Researcher: The target is a cytochrome c, a haem-binding electron carrier, from a Pseudomonadota bacterium. The binder is a nanobody.

Target sequence: MRAASILFALGFGLAAADATAAAPPQFNYILHCQGCHLADGQATPGKIPPLVGAGRFLSVEGGRQFLVRVPGVSLSIIPDDELAELMNWMLYRFSAEDMPADFEPYTAEEVGRYRQDPLVEVETVRAGMLGEYEEL

Starting nanobody: QVQLQESGGGLVQAGGSLRLSCAASGITVNSNTVAWYRQTPGKQRERIAIIIPGGLIHYVDSVKGRFTISRDDAKNTMYLQMNSLIPEDTAVYYCNLFYSSPERSGLFWGRGTQVTVSS

Structure prediction before any mutation:
Amino acid sequence: MRAASILFALGFGLAAADATAAAPPQFNYILHCQGCHLADGQATPGKIPPLVGAGRFLSVEGGRQFLVRVPGVSLSIIPDDELAELMNWMLYRFSAEDMPADFEPYTAEEVGRYRQDPLVEVETVRAGMLGEYEEL
Amino acid sequence: QVQLQESGGGLVQAGGSLRLSCAASGITVNSNTVAWYRQTPGKQRERIAIIIPGGLIHYVDSVKGRFTISRDDAKNTMYLQMNSLIPEDTAVYYCNLFYSSPERSGLFWGRGTQVTVSS
């Protein structure tokens, strides 16, 4: 009975909690996105585009890459695995009605590739993609 | 009008050190996002170090503990101190600056500087 008590106390209490936990998407949204997009995914009209309706870009060629290449996303300090979870969370939170039925969730490997190429001409590219979407 | 100019690249022995500089003109480095990227031939450019507004810093694992990103407001210059260099660090290094405000934004790249680490 004495050996089980010692191993039980040391083995359970300390090992699991700290080593591998990824920050939840909502926590990362509050820290890195909410200052510009607010709690409801809105933005400053004419200056900062809204997250509401962002799922529309997933139906347009290059749109999946575009959503990650936006400098607010690509230049964040969020690790790739957490950024993938954040992208998936934001899309369903703010744009669920626009999501393609066959949407494949973002992966860490995928966002890690796209984010290396931050987009210079965001407004021009965004307007072009929304034009393509409207013609579907 | 906005220009970023890298310097300090060159040949160095494995285990050596280099300091890269990136001088900015037409825009301030202070309070903006500044980063270093590198690119090996045949591979995509990768971000290796970044400072965001508020002064938070992030490094990729392959350089953490060996490289230090910094900036000097008086000289309007960002730096990458590179210690304990290994042949895998051989690449073209680019500085990058992102300015963002509610009124406007801009993303700027330097021309790149070659770093070659010999064994």

What is the site like?

Modeller: It spans helices and loops, with a hydrophobic stretch at target Pro71, Leu75 and Ile77 and a second stretch from Arg113 to Val120. Numbering is sequential along each chain, without an antibody scheme. All structures and binding changes here are computed, and no measurement has confirmed them.

Researcher: Round one changes Ile52 to Leu in CDR2, where it rests on target Ile77. Is that deleterious to binding?

Modeller: No, it is predicted to be advantageous, and this variant becomes the current lead. Leu52 also rests on Ile77. Moving the branch away from the backbone may improve the fit, though the contacts show no difference.

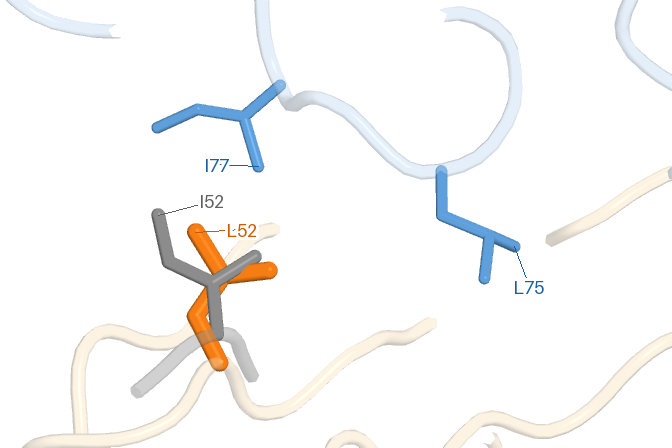
Ile52 to Leu beside target Leu75 and Ile77, with the old side chain gray, the new one orange and the target blue. Dashes in these pictures mark polar contacts in a single prediction; the discussion ignores those that don't recur across predictions.

Researcher: Next come Leu56 to Arg and His58 to Asp, both against target Ile77, and Gly106 to Arg in CDR3, which has no steady contact. Would this outcompete the current lead?

Modeller: Yes, plausibly it would in the predictions, so all three stay. Arg56 and Asp58 still meet Ile77, and Arg106 reaches target Val120. Binder Arg45 gains a salt bridge to Asp117, Arg47 settles against Leu75, and Leu107 forms a backbone hydrogen bond with Val120. The broader interface probably helps, but no single substitution can take the credit.

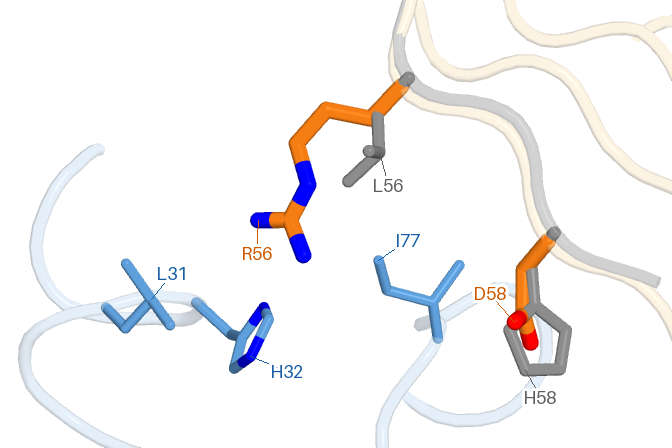
Leu56 to Arg and His58 to Asp near target Leu31, His32 and Ile77.

Researcher: In CDR3, take Pro102 to Leu, Arg106 to Tyr and Leu107 to Phe. Pro102 grazes target Lys47, Arg106 meets Val120, and Leu107 covers Pro118 and Val120. How is the thermodynamic favourability of binding affected?

Modeller: It is predicted to fall sharply, and no reliable complex emerges. Two new rings may crowd the Val120 area, or losing proline may loosen the loop.

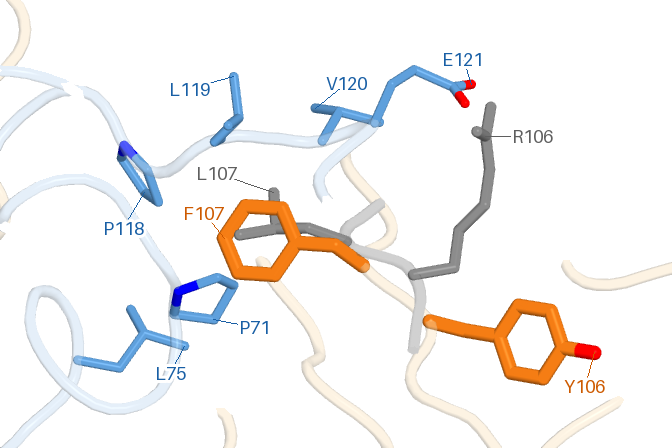
Leu107 to Phe and Arg106 to Tyr near target Pro118 and Val120.

Researcher: Phe98 in CDR3 lies on target Pro71 and Leu75. With Phe98 to Ile, does the binder retain less affinity?

Modeller: Yes, far less is predicted, and its placement becomes uncertain. A shorter side chain that branches beside the backbone probably cannot cover this patch as a flat ring does.

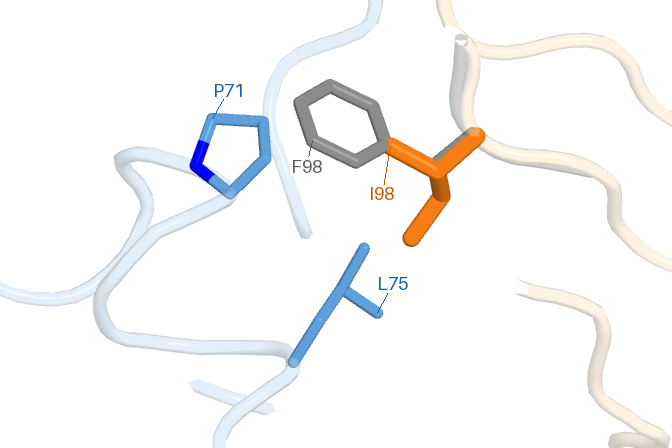
Phe98 to Ile, laid onto the earlier pose, beside target Pro71 and Leu75.

Researcher: Asp58 sits against target Ile77. Would you expect Asp58 to Ile to help engagement?

Modeller: No, it is expected to hinder it severely, leaving no dependable binding mode. Pairing two hydrophobic residues sounds attractive, and the contacts don't explain the loss.

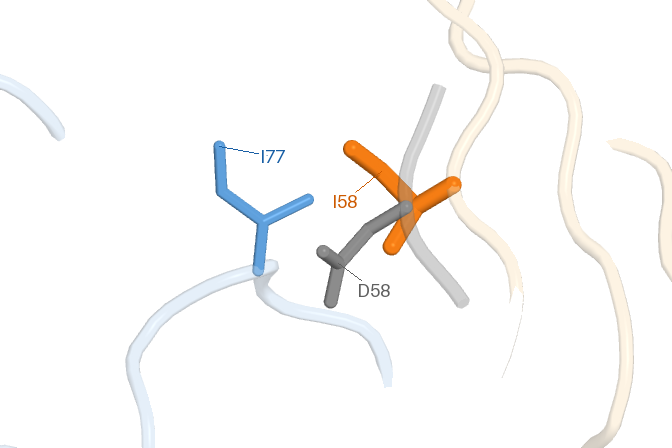
Asp58 to Ile beside target Ile77.

Researcher: Assess Arg56 to Thr, Glu103 to Gln and Arg106 to Leu together. The arginines touch target Ile77 and Val120 respectively, while Glu103 in CDR3 has no steady partner. Is affinity gained or lost?

Modeller: Likely neither; predicted affinity holds, and the current lead stays. Thr56 and Leu106 only brush those partners, Gln103 grazes target Lys47, and binder Tyr37 gains contact with Gln116. Neither arginine seems essential, although opposing effects could cancel.

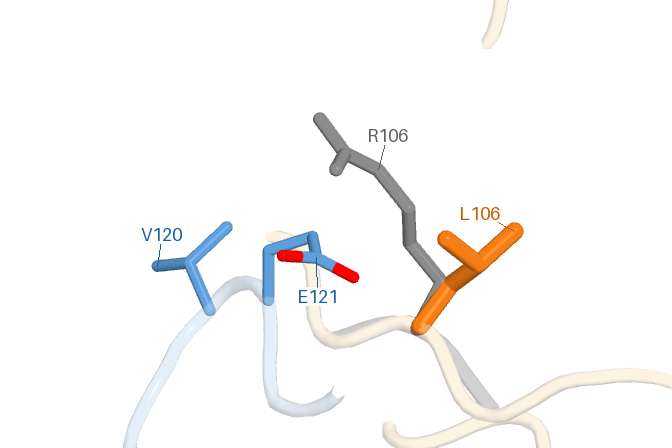
Arg106 to Leu near target Val120 and Glu121.

Researcher: Is Arg56 to Asn, at that Ile77 contact, deleterious on its own?

Modeller: No, it is predicted to be neutral and is not kept. Asn56 only skims Ile77, suggesting that neither length nor positive charge matters much here.

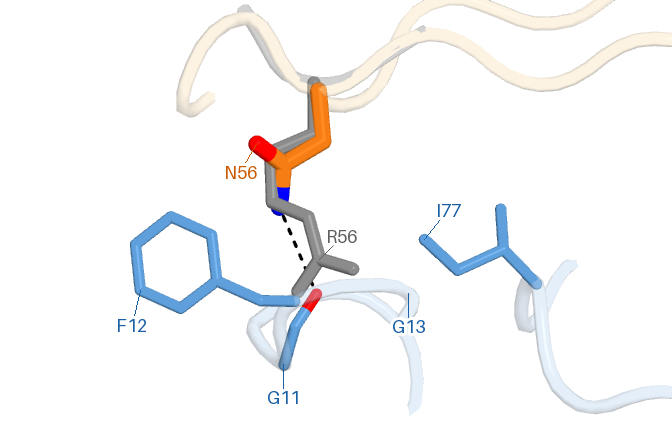
Arg56 to Asn, with the old binder laid onto the new pose, near target Phe12 and Ile77.

Researcher: Now take Thr33 to Leu in CDR1, Ile50 to Trp in CDR2, and Pro102 to Gln. Thr33 grazes target Leu75, Ile50 presses on it, and Pro102 brushes Lys47. Would this outcompete the current lead?

Modeller: No, it is predicted to lose badly, with no trustworthy placement. Two larger side chains may overfill the space around Leu75, though the proline substitution could also contribute.

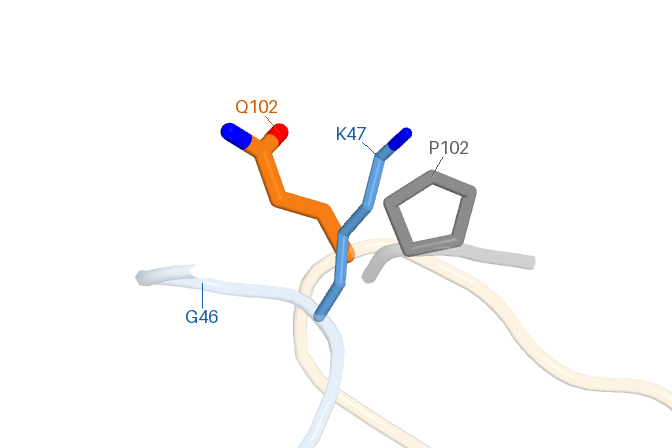
Pro102 to Gln near target Gly46 and Lys47.

Researcher: What happens to binding favourability with Asp58 to Glu, Phe98 to Tyr and Leu107 to Asp? The old residues contact target Ile77, Pro71 with Leu75, and Pro118 with Val120, respectively.

Modeller: The computed favourability drops steeply, and the complex is unresolved. A charge at 107 and a hydroxyl at 98 could be costly to bury against nonpolar surfaces, but neither is tested alone.

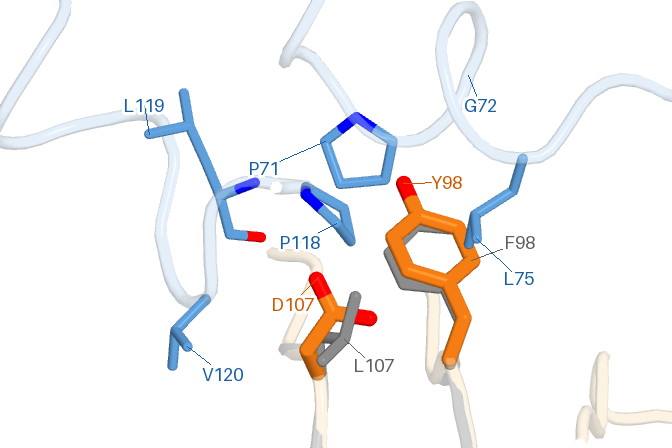
Leu107 to Asp and Phe98 to Tyr, laid onto the earlier pose, near target Pro71, Leu75, Pro118 and Val120.

Researcher: Ile50 rests on target Leu75. Does Ile50 to Val retain less affinity?

Modeller: Yes, it is predicted to retain less. Val50 makes only glancing contact with Leu75 and Ile77. Binder Thr33 and Tyr37 close in on Leu75, and Leu107 on Pro71, but that apparently does not make up for the missing carbon.

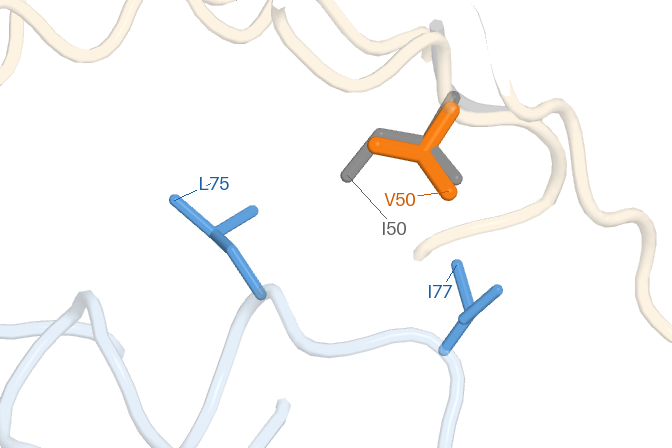
Ile50 to Val beside target Leu75 and Ile77.

Researcher: Would Asp58 to Ser, Asn96 to Tyr and Glu103 to Asp help engagement? Asp58 meets target Ile77, Asn96 in CDR3 skims Leu75, and Glu103 has no steady contact.

Modeller: No, they are expected to hinder it greatly, and no credible arrangement is found. Tyrosine may be too bulky near Leu75, or Asp58 may be missed; the causes cannot be separated.

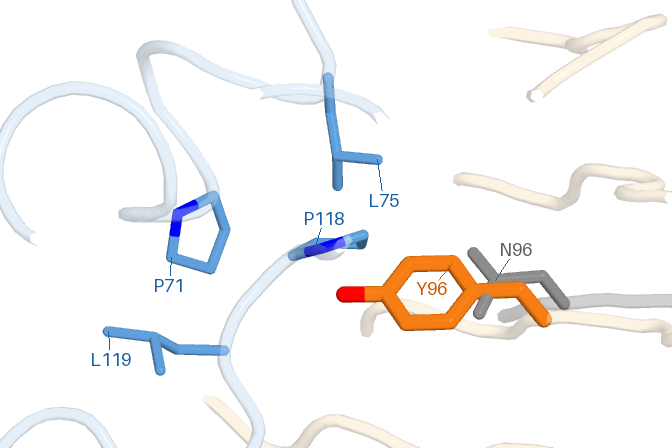
Asn96 to Tyr near target Pro71, Leu75 and Pro118.

Researcher: Assess Phe98 to Trp, over target Pro71 and Leu75. Is it likely to gain or lose affinity?

Modeller: A gain is predicted, and it becomes the current lead. Trp98 keeps both contacts and adds target Gly72, while binder Glu103 forms a salt bridge with Lys47. Glycine has no side chain, so the wider ring can probably lie close to the helix there.

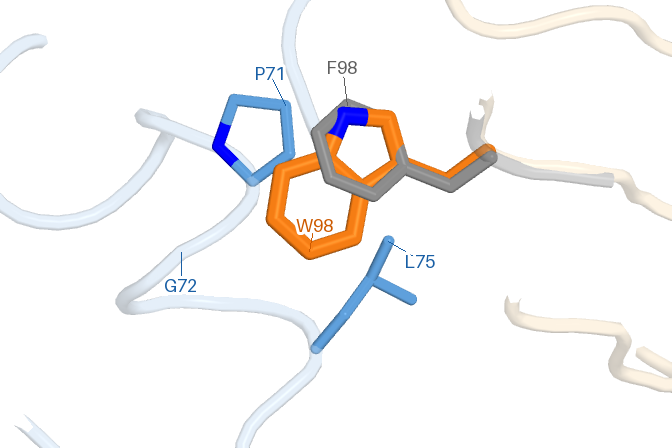
Phe98 to Trp beside target Pro71, Gly72 and Leu75.

Researcher: Consider Ile50 to Val, Ser105 to Gly and Leu107 to Ile. Ile50 meets target Leu75, and Ser105 in CDR3 brushes Pro71 and Val120 through Val122. Leu107 touches Pro71, Pro118 and Val120, with a backbone bond to the valine. Is the set deleterious?

Modeller: Yes, strongly so in the prediction. Val50 leaves Leu75 and only grazes Ile77, and Gly105 has no steady contact. Ile107 adds Leu75 but loses the backbone bond, and Glu103's salt bridge goes too. Valine was already unfavourable alone, and the CDR3 substitutions may add to that by shifting the loop.

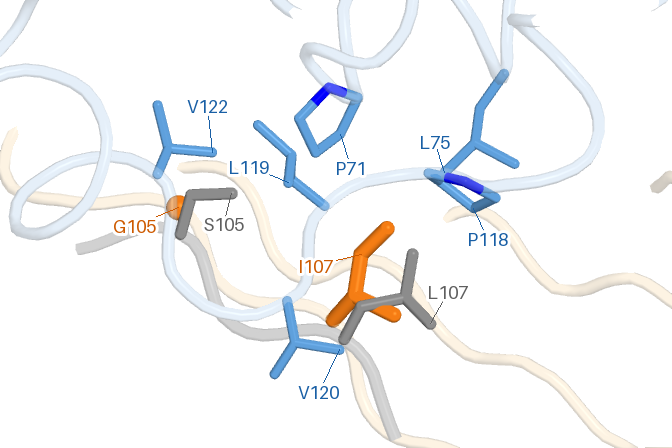
Leu107 to Ile and Ser105 to Gly near target Pro71, Leu75, Pro118 and Val120.

Researcher: Trp98 covers target Pro71, Gly72 and Leu75. Would Trp98 to Val outcompete the current lead?

Modeller: No, it is predicted to lose by a wide margin, with no convincing docked structure. Like isoleucine, valine branches early and probably leaves much of the patch bare.

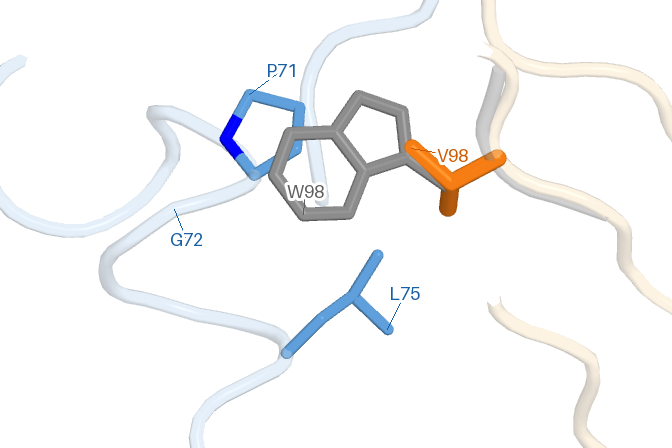
Trp98 to Val, laid onto the earlier pose, beside target Pro71, Gly72 and Leu75.

Researcher: How does Trp98 to Leu, on that same patch, affect binding favourability?

Modeller: It goes down in the prediction. Leu98 still reaches Pro71 and Leu75, but the Gly72 contact and Glu103's salt bridge disappear. Leucine's later branch seems to preserve the pose without matching the ring's coverage.

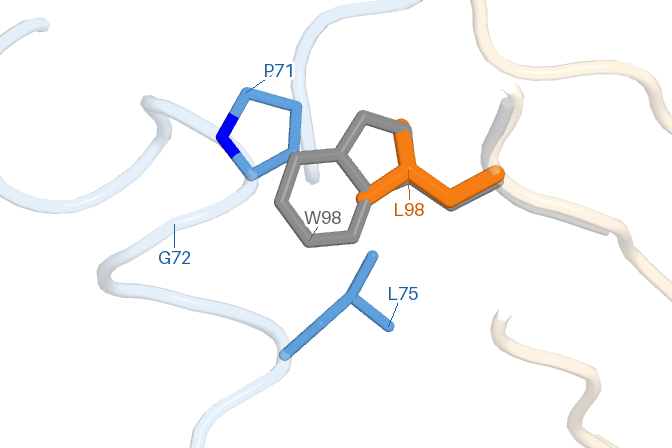
Trp98 to Leu beside target Pro71, Gly72 and Leu75.

Researcher: Arg104 in CDR3 has no steady target contact. Does Arg104 to Leu retain less affinity?

Modeller: No, predicted affinity is about the same, so the current lead stands. Leu104 finds no lasting partner either, which suggests this side chain lies outside the interface.

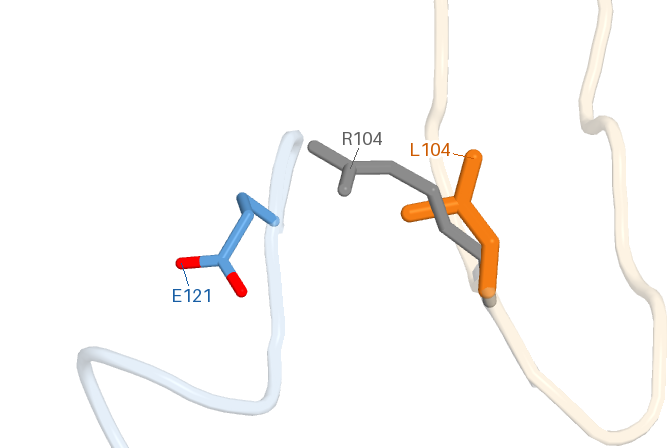
Arg104 to Leu near target Glu121.

Researcher: Would Leu52 to Asp, Asp58 to Leu and Ser105 to Asp help engagement? The first two sit on target Ile77, while Ser105 lightly touches Pro71 and Val120 through Val122.

Modeller: No, they are expected to hinder it. Asp52 and Leu58 keep Ile77, and binder Ile50 joins them. Leu58 also reaches target Ile78 and Pro79, and Asp105 forms a salt bridge with Lys47. However, binder Arg47 loses its packing against Leu75 and its hydrogen bonds to the Leu75 and Ser76 backbone. Those losses may outweigh the new contacts.

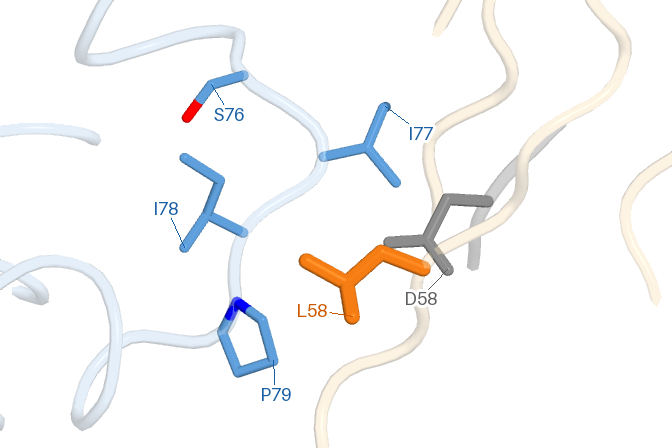
Asp58 to Leu near target Ser76, Ile77, Ile78 and Pro79.

Researcher: Assess Ile50 to Leu, against target Leu75. Is affinity gained or lost?

Modeller: Likely neither; predicted affinity holds, and Ile50 stays. Leu50 keeps the Leu75 contact, so size seems to matter more than branching here.

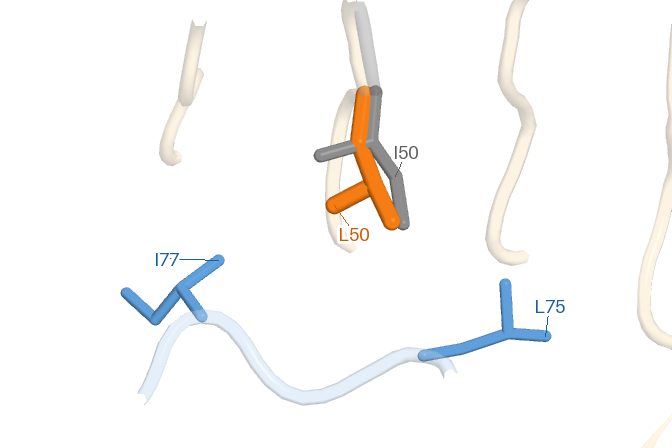
Ile50 to Leu beside target Leu75 and Ile77.

Researcher: Which design is best overall?

Modeller: The one carrying Ile52 to Leu, Leu56 to Arg, His58 to Asp, Phe98 to Trp and Gly106 to Arg. It is predicted to bind far better than the start, with a confidently modelled interface.

Final nanobody: QVQLQESGGGLVQAGGSLRLSCAASGITVNSNTVAWYRQTPGKQRERIAIILPGGRIDYVDSVKGRFTISRDDAKNTMYLQMNSLIPEDTAVYYCNLWYSSPERSRLFWGRGTQVTVSS

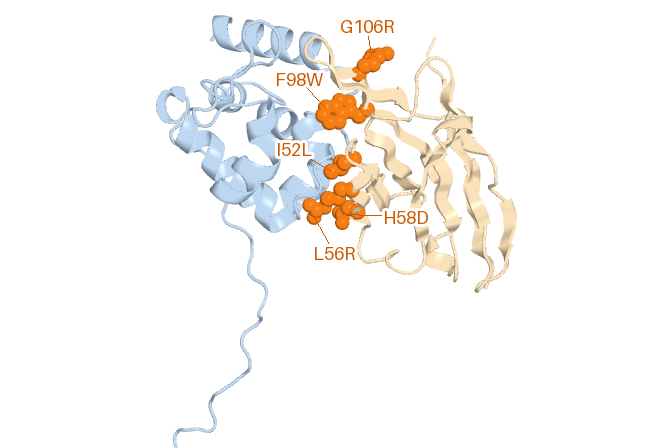
The whole final complex, with the target pale blue, the binder pale orange and side chains that differ from the start as orange spheres.

Researcher: What does this target want from a binder?

Modeller: The predictions favor a broad ring at binder position 98, best as tryptophan, over target Pro71, Gly72 and Leu75. They favor isoleucine or leucine at 50 against Leu75, and Leu52 and Asp58 beside Ile77. Leu107 covers Pro118 and Val120 and bonds to the target backbone, though it is never varied alone.

Polar contacts surround that core. Framework Gln44 bonds to the backbone of target Arg113, and Arg47 to that of Ser74 through Ser76. Binder Arg45 pairs with Asp117, and Glu103 with Lys47. Positions 56 and 104 look tolerant.

The predictions argue against smaller aliphatic residues at 98, especially isoleucine and valine, and against valine at 50 or isoleucine at 58. Less certainly, they warn against added bulk at 33, 50 or 96 around Leu75, and against gaining contacts at the expense of backbone hydrogen bonds.